Client: The target is a four helix bundle protein from Candidatus Saccharibacteria: MVGKITSFESLTVWQETQLFAVEVYKATRTFPKEELFAITSQLRRAATSISANIAEGFGRTAVNDKVRFYTMAYGSLLEVKNFPYLSEKLGYLRKDRLDNLIEQSVACQKLINAFKTGLKNGQ

The starting antibody Fv is: VH: QVQLQESGGGLVQPRGSLKLSCAASGFIFDNKHMNWVRQAPGKGLEWVARIEHEYYNYATYYADSVRDRFTISRDDSQSMLYLQMNNLKTEDTGIYYCVRDRFGGGLGYWGQGTTLTVSS VL: DIQLTQSPSSLAVSAGEKVTMNCKSSQNLLLPGYNINSLAWYRQKPGQSPKLLIYWASDRASGVPDRFTGSGSGTDFTLTISSVQAEDLAVYYCKQDYSGPTFGGGTKLEIK

Structure prediction before any mutation:
Amino acid sequence: MVGKITSFESLTVWQETQLFAVEVYKATRTFPKEELFAITSQLRRAATSISANIAEGFGRTAVNDKVRFYTMAYGSLLEVKNFPYLSEKLGYLRKDRLDNLIEQSVACQKLINAFKTGLKNGQ
Amino acid sequence: QVQLQESGGGLVQPRGSLKLSCAASGFIFDNKHMNWVRQAPGKGLEWVARIEHEYYNYATYYADSVRDRFTISRDDSQSMLYLQMNNLKTEDTGIYYCVRDRFGGGLGYWGQGTTLTVSS
Amino acid sequence: DIQLTQSPSSLAVSAGEKVTMNCKSSQNLLLPGYNINSLAWYRQKPGQSPKLLIYWASDRASGVPDRFTGSGSGTDFTLTISSVQAEDLAVYYCKQDYSGPTFGGGTKLEIK
């Protein structure tokens, strides 16, 4: 787990949120075509925003700017986390996919928060 | 329901070889890091090996006590984890657990274990 | 390798009592850049596989009763059971994930 931080690609929080987006894409591949411009596009857009905001915050100089972007990443994560429950109830998402996405989202949520508070405490 | 079932344990002579298997079901296997953990009779837990999933390039890690003798591998299409053990020693005796990481780290899900006995 | 020393090696208490056990690390387990201590606690009941109780020093795994509390930072960590129950008879292990995972030697808890 320990590594040198030389770029946002080396951040565990970026890597794990990027992989969460991959799983959202995989899960939504089987969604009905009528959802392409509804649930599917909303989920994929929010999912990719998580790691994008982490990369943006990494590139900012001011600590308060970094925290603002990491907070936006957290918000995008919560947006994504809402939809798997709905998607499972609509029959678009198998239980094992739901469980996987929820477990992964909770881990990402805690990791973003730990990254934000680690920045403030030990910059 | 997460299930991990180890198999392939048995009695082996010193310097012998054995391959352990772990069949996984009830979860998405291909994005999970996997581990082997062992426990000698009446002793504590010892982490043995880890293999990361595809998006971490299947990187492998080993405890010093087994490095160069054990090889961890996986088959994502069959949801299988393996441990090839060569040049076995009596201190390798114990129960071997197949263990799935939780997201974010930690050994979250454990199989029932399979027993290896290395004795002449 | 990071050494984890658990104390006491064993103890016996009555049901309902509070139990505290310790794990001391040879190195600081706080991850640079994150507010995460890379330490976990596991319970192994007699004849059973280990079960994750606590990760990141203080976060309870899913389904773990709130009588189990992890605390500590850096090199000194504590697992507390606020009101011990009969089913808590087990060996408890700490484990670090900071570098090359290692377990402590365990603390055996007996219920009188």
């Amino acid at each position: 787990m320990v590594g040198k931080i030389t770029s946002f690609e080396s951040l565990t929080v970026w890597q794990e949120t990027q992989l969460f987006a991959v799983e959202v894409y995989k899960a939504t591949r089987t969604f009905p075509k009528e959802e392409l411009f509804a649930i599917t596009s909303q989920l994929r857009r929010a999912a990719t925003s998580i790691s994008a905001n982490i990369a943006e915050g990494f590139g900012r100089t001011a600590v308060n700017d970094k925290v603002r972007f990491y907070t936006m990443a957290y918000g995008s994560l919560l947006e994504v986390k809402n939809f798997p429950y709905l998607s499972e109830k609509l029959g678009y998402l198998r239980k094992d996919r739901l469980d996987n996405l929820i477990e992964q989202s909770v881990a990402c949520q805690k990791l973003i928060n730990a990254f934000k508070t680690g920045l403030k405490n030990g910059q | 329901q997460v299930q991990l079932q180890e198999s392939g344990g048995g009695l082996v002579q010193p310097r012998g070889s054995l391959k352990l298997s772990c069949a996984a079901s009830g979860f998405i296997f291909d994005n999970k890091h996997m581990n082997w953990v062992r426990q000698a009779p009446g002793k504590g837990l010892e982490w043995v090996a880890r293999i990361e999933h595809e998006y971490y390039n299947y990187a492998t890690y080993y405890a010093d006590s087994v490095r160069d003798r054990f090889t961890i591998s996986r088959d994502d299409s069959q949801s299988m984890l393996y441990l090839q053990m060569n040049n076995l020693k009596t201190e390798d005796t114990g129960i071997y657990y197949c263990v799935r990481d939780r997201f974010g780290g930690g050994l979250g899900y454990w199989g029932q274990g399979t027993t290896l006995t290395v004795s002449s | 390798d990071i050494q984890l020393t658990q104390s006491p090696s064993s103890l016996a208490v009555s049901a309902g009592e509070k139990v505290t056990m310790n794990c001391k690390s040879s190195q600081n387990l706080l991850l640079p850049g994150y507010n995460i201590n890379s330490l976990a606690w596991y319970r192994q009941k007699p004849g059973q596989s280990p079960k994750l109780l606590i990760y990141w020093a203080s976060d309870r795994a899913s389904g773990v009763p709130d009588r189990f509390t992890g605390s500590g930072s850096g090199t000194d960590f504590t697992l507390t059971i606020s009101s011990v129950q009969a089913e808590d008879l087990a060996v408890y292990y700490c484990k670090q994930d900071y570098s090359g995972p290692t377990f402590g030697g365990g603390t055996k808890l007996e219920i009188k």

Where is the site?

Consultant: It is mostly helical, including Thr12 to Glu23 and Arg97 to Gly118. Target residues go unprefixed, while H: and L: mark the heavy and light chains, each numbered sequentially. All structures and binding effects here are computed, not measured.

Client: What does mutating L:Tyr55 to Lys do? This framework tyrosine hydrogen-bonds to Lys110.

Consultant: It is predicted to weaken binding greatly, leaving no reliable pose. A positive charge facing Lys110 probably repels it. The starting design remains our reference.

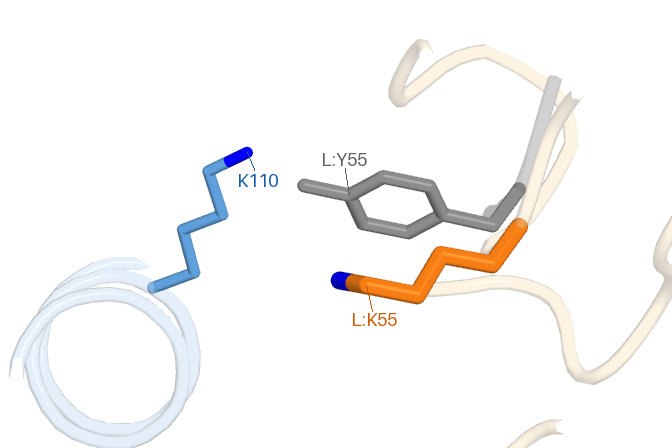
L:Tyr55 to Lys beside Lys110, with the old side chain gray, the new one orange and target residues blue. These views use one predicted model apiece and draw its polar contacts as dashes; the text goes by what most predictions agree on, which may be fewer bonds.

Client: Next come H:Arg102 to Gly and L:Asn35 to His. The CDR-H3 arginine grazes Glu103; the CDR-L1 asparagine packs against Thr117 and shares a backbone hydrogen bond with Ala114.

Consultant: The pair is predicted to weaken binding severely. The pose becomes uncertain, and either loop could be responsible.

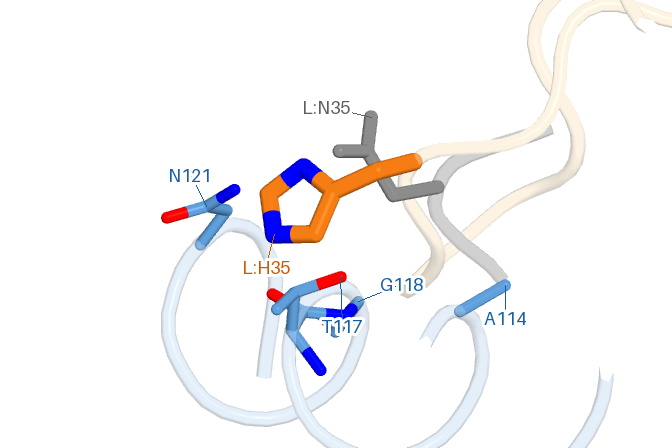
L:Asn35 to His, overlaid on the earlier pose near Ala114 and Thr117.

Client: And H:Tyr56 to Leu, in CDR-H2? The tyrosine hydrogen-bonds to Glu16 and rests on Leu19.

Consultant: That is predicted to weaken binding sharply, with no dependable pose. Leucine is hydrophobic but lacks the flat ring and the hydroxyl that presumably suit this half-polar patch.

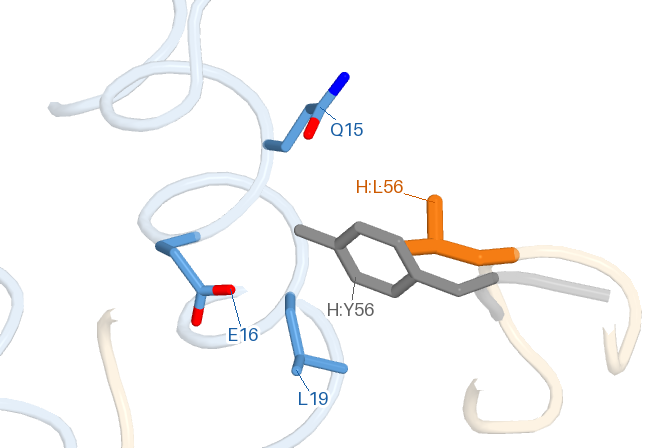
H:Tyr56 to Leu near Glu16 and Leu19.

Client: How about H:Phe103 to Leu with L:Asn35 to Gly? The CDR-H3 ring lies against Asn100, Glu103 and Gln104, and the asparagine meets Ala114 and Thr117.

Consultant: Together they are predicted to weaken binding greatly, and no convincing pose emerges. Lost ring packing or a looser CDR-L1 could explain it.

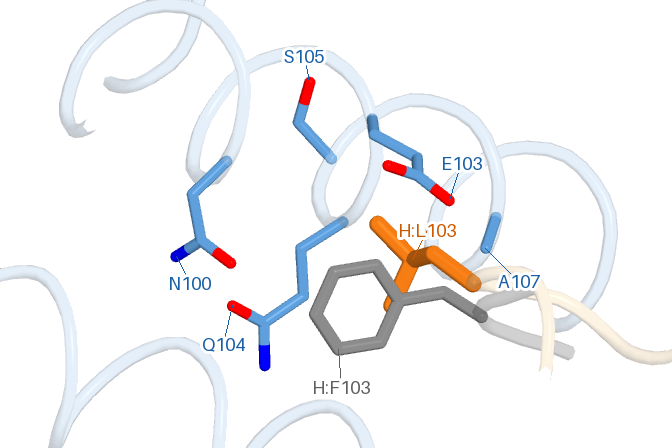
H:Phe103 to Leu, overlaid on the earlier pose near Asn100, Glu103 and Gln104.

Client: What about H:Gly104 to Tyr, where CDR-H3 just brushes Ala107?

Consultant: This step is predicted to strengthen binding and becomes the reference. The ring packs against Thr12 and Glu16, while H:Phe103 trades contact with Asn100 for Ala107. In this design, tyrosine may cover surface that glycine leaves open.

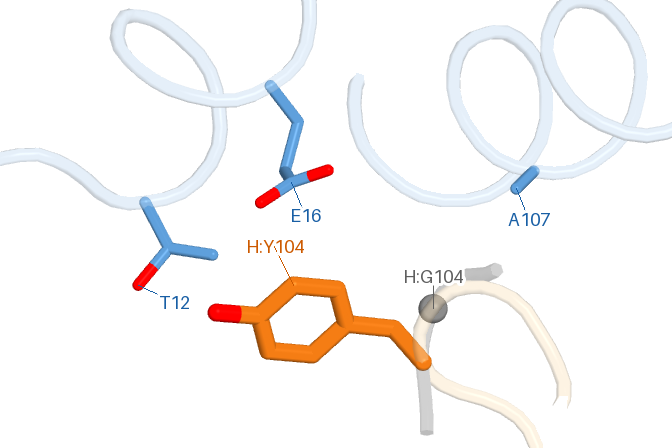
H:Gly104 to Tyr with Thr12, Glu16 and Ala107.

Client: Then L:Tyr34 to Arg? This CDR-L1 tyrosine hydrogen-bonds to the backbone of Thr12 and Val13 and packs against Val13, Ala114 and Phe115.

Consultant: Arginine is predicted to weaken binding. It only skims Thr12 and Phe115, and L:Asn35 loses its backbone bond to Ala114. A flexible, charged side chain seems ill suited to this largely hydrophobic niche.

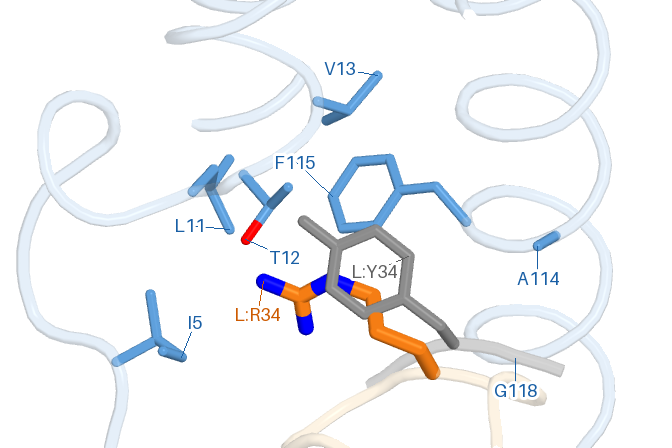
L:Tyr34 to Arg near Thr12, Val13 and Phe115.

Client: Take H:Asn31 to Gln with H:Tyr109 to Arg. The CDR-H1 asparagine hydrogen-bonds to Glu23, and the CDR-H3 tyrosine hardly reaches Glu103.

Consultant: The combination is predicted to weaken binding. Glutamine bonds to both Glu23 and Asn100, while arginine finds no lasting partner. Despite new packing elsewhere, H:Arg100 loses its salt bridge to Glu103 and H:Tyr56 leaves Leu19, which may outweigh the gains.

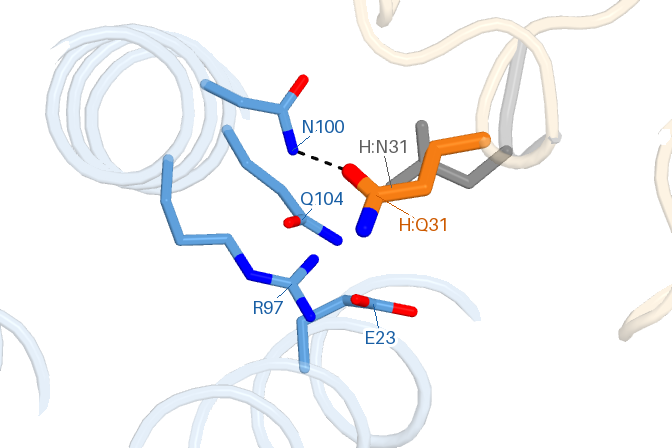
H:Asn31 to Gln near Glu23 and Asn100.

Client: What of L:Tyr34 to Met, replacing the ring that bonds to the Thr12 and Val13 backbone?

Consultant: Methionine is predicted to weaken binding. It makes only glancing contact with Leu111, Ala114, Phe115 and Gly118. Taken with the arginine result, this suggests the niche favors tyrosine's shape and hydroxyl over hydrophobicity alone.

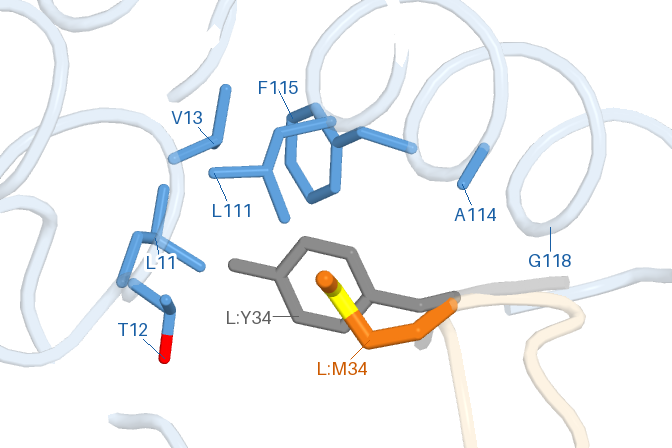
L:Tyr34 to Met near Val13, Leu111, Ala114 and Phe115.

Client: And L:Leu30 to Thr with L:Asn35 to Tyr, both in CDR-L1? The leucine has no stable target contact; the asparagine meets Ala114 and Thr117.

Consultant: This step is predicted to weaken binding. Tyrosine keeps the Ala114 backbone bond and Thr117 packing, and threonine stays off the target, so the contacts offer no explanation.

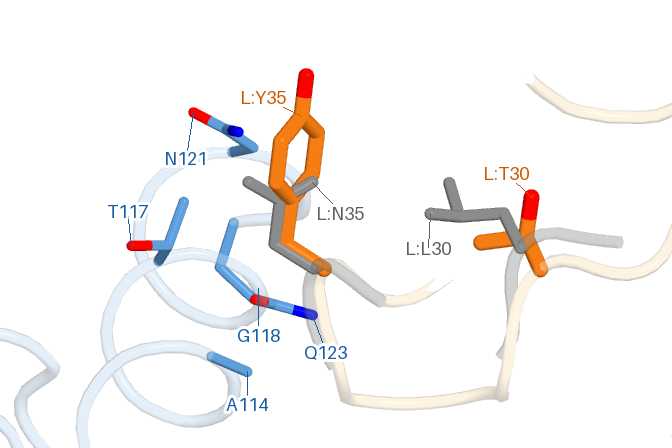
L:Asn35 to Tyr and L:Leu30 to Thr, with Ala114 and Thr117.

Client: Consider H:Phe103 to Leu with L:Tyr34 to Phe. The phenylalanine now touches Glu103, Gln104 and Ala107, and the tyrosine sits in its niche by Val13.

Consultant: They are predicted to weaken binding drastically, leaving the pose unresolved. One removes a ring, the other a hydroxyl that bonds to the target backbone. Both pairs containing H:Leu103 fare very poorly, though neither isolates it.

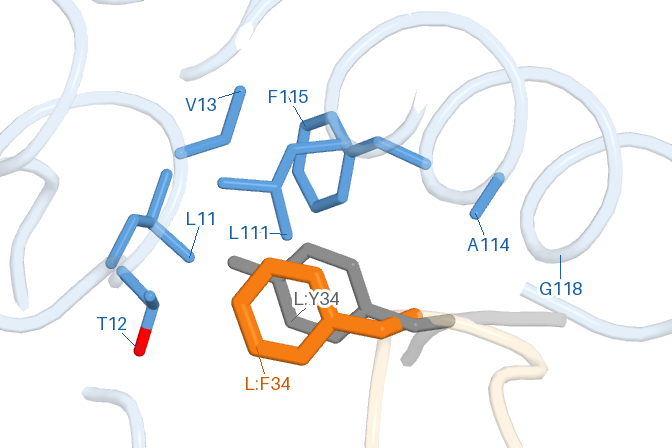
L:Tyr34 to Phe near Thr12, Val13 and Phe115.

Client: How do H:Lys32 to Val and H:Gly105 to Glu fare? The CDR-H1 lysine hydrogen-bonds to Asn100; the CDR-H3 glycine makes no regular contact.

Consultant: They are predicted to weaken binding. Neither new residue engages the target. H:Arg102 takes over the Glu103 salt bridge from H:Arg100, H:Tyr104 shifts from Thr12 toward Ala107, and H:Tyr56 leaves Leu19. The missing lysine bond or this rearrangement could be the cause.

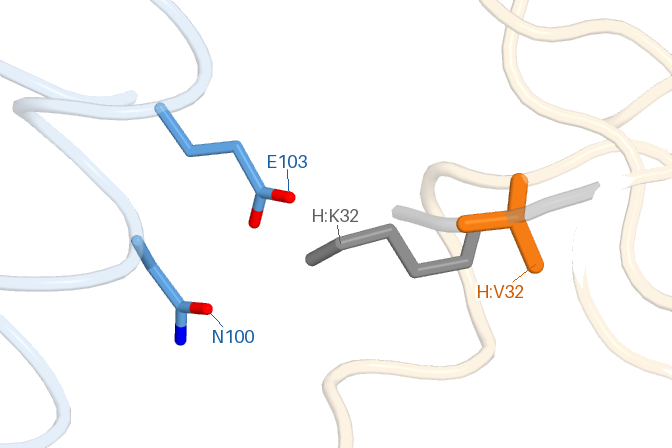
H:Lys32 to Val near Asn100 and Glu103.

Client: What about H:Tyr109 to Ile, where the ring grazes Glu103?

Consultant: It is predicted to leave binding essentially unchanged, so the reference stands. Isoleucine makes no persistent contact, H:Asn31 gains a bond to Asn100, and H:Tyr104 leaves Glu16. The old ring probably contributes little.

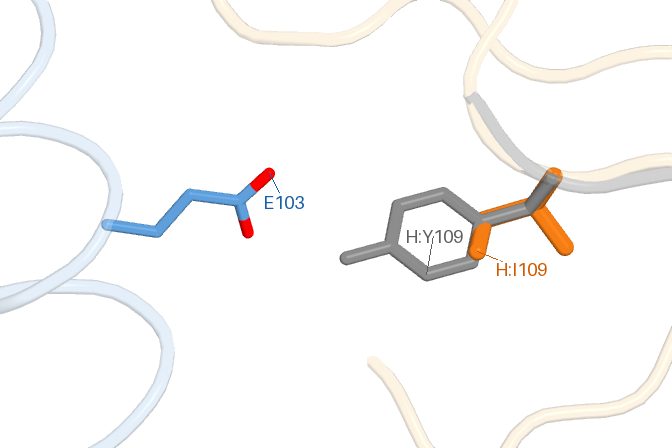
H:Tyr109 to Ile near Glu103.

Client: And H:Asp101 to Glu in CDR-H3 with L:Leu31 to Arg in CDR-L1? Neither original residue contacts the target consistently.

Consultant: The pair is predicted to strengthen binding, and the reference takes on both mutations. Arginine hydrogen-bonds to and packs against Thr12, glutamate stays off the target, and H:Asn31 adds a bond to Asn100. Arginine's long polar reach is a plausible reason, but no step separates the two.

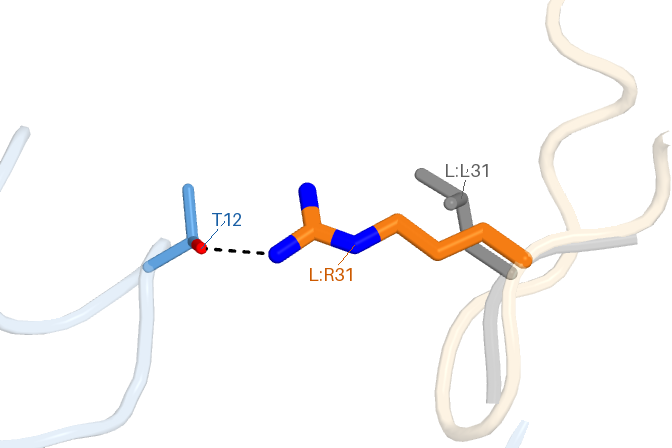
L:Leu31 to Arg beside Thr12.

Client: Next are H:Tyr55 to Phe and L:Gly33 to Asn. The CDR-H2 tyrosine covers Leu19 and Val22; the CDR-L1 glycine lightly touches Ala114, Phe115, Gly118, Leu119 and Gln123.

Consultant: These are predicted to weaken binding. Phenylalanine keeps Leu19 but loses Val22, and asparagine merely brushes Ile5, Phe115 and Gly118. Reduced packing or crowding where glycine fits could each contribute.

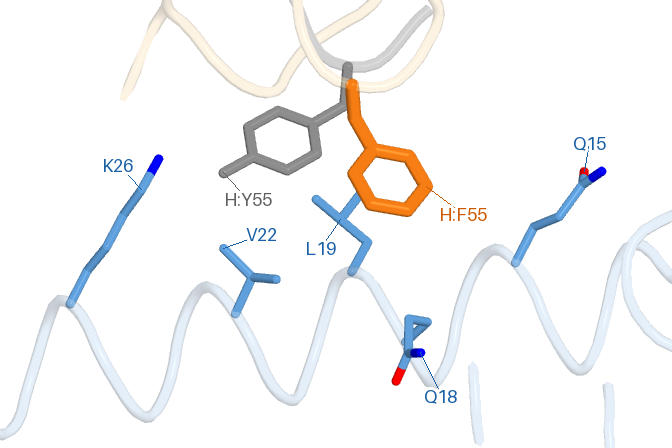
H:Tyr55 to Phe near Leu19 and Val22.

Client: What if H:Tyr104, now against Thr12 and Leu111, reverts to Gly?

Consultant: The reversal is predicted to leave binding about the same, so the reference keeps tyrosine. Glycine just reaches Ala107, H:Phe103 gains a backbone hydrogen bond to Glu103, and L:Tyr55 switches from packing against Lys110 to hydrogen-bonding with it. The ring's benefit apparently depends on context, perhaps because L:Arg31 now also covers Thr12.

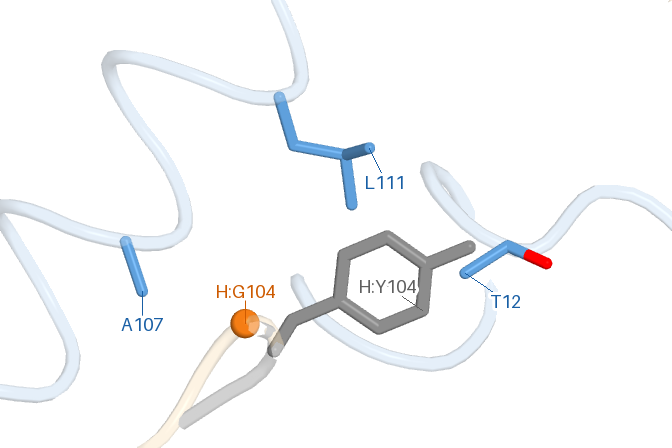
H:Tyr104 to Gly with Thr12, Ala107 and Leu111.

Client: Which design comes out best?

Consultant: The one carrying H:Gly104 to Tyr, H:Asp101 to Glu and L:Leu31 to Arg. Together they are predicted to strengthen binding greatly over the start, with a confidently modelled interface.

Its sequence is: VH: QVQLQESGGGLVQPRGSLKLSCAASGFIFDNKHMNWVRQAPGKGLEWVARIEHEYYNYATYYADSVRDRFTISRDDSQSMLYLQMNNLKTEDTGIYYCVRERFYGGLGYWGQGTTLTVSS VL: DIQLTQSPSSLAVSAGEKVTMNCKSSQNLLRPGYNINSLAWYRQKPGQSPKLLIYWASDRASGVPDRFTGSGSGTDFTLTISSVQAEDLAVYYCKQDYSGPTFGGGTKLEIK

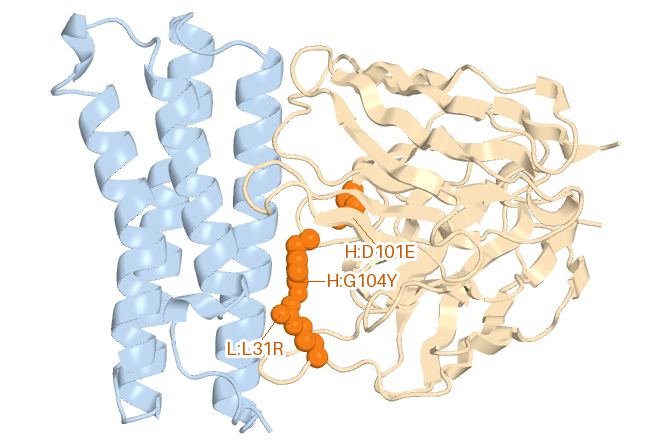
The final complex, with the target pale blue, the binder pale orange and the mutated side chains as orange spheres.

Client: So what does this target want from a binder?

Consultant: The predictions most clearly favor tyrosines that both pack and make close polar or side-chain contacts: L:Tyr34 at the Thr12 and Val13 backbone, H:Tyr56 at Glu16 and Leu19, and L:Tyr55 at Lys110. Paired mutations suggest keeping H:Phe103 against Glu103 and Gln104, H:Tyr55 over Leu19 and Val22, H:Lys32 at Asn100, and L:Gly33 and L:Asn35 near Ala114.

The best model also pairs opposite charges, H:Arg100 with Glu103 and L:Asp59 with Lys110, and sets L:Trp56 against Lys110 and Leu111. Added contact around Thr12 looks favorable, through L:Arg31 or H:Tyr104, though their benefits may overlap. The predictions disfavor a positive charge facing Lys110, non-aromatic replacements for L:Tyr34 or H:Tyr56, and changes that pull H:Arg100 off Glu103.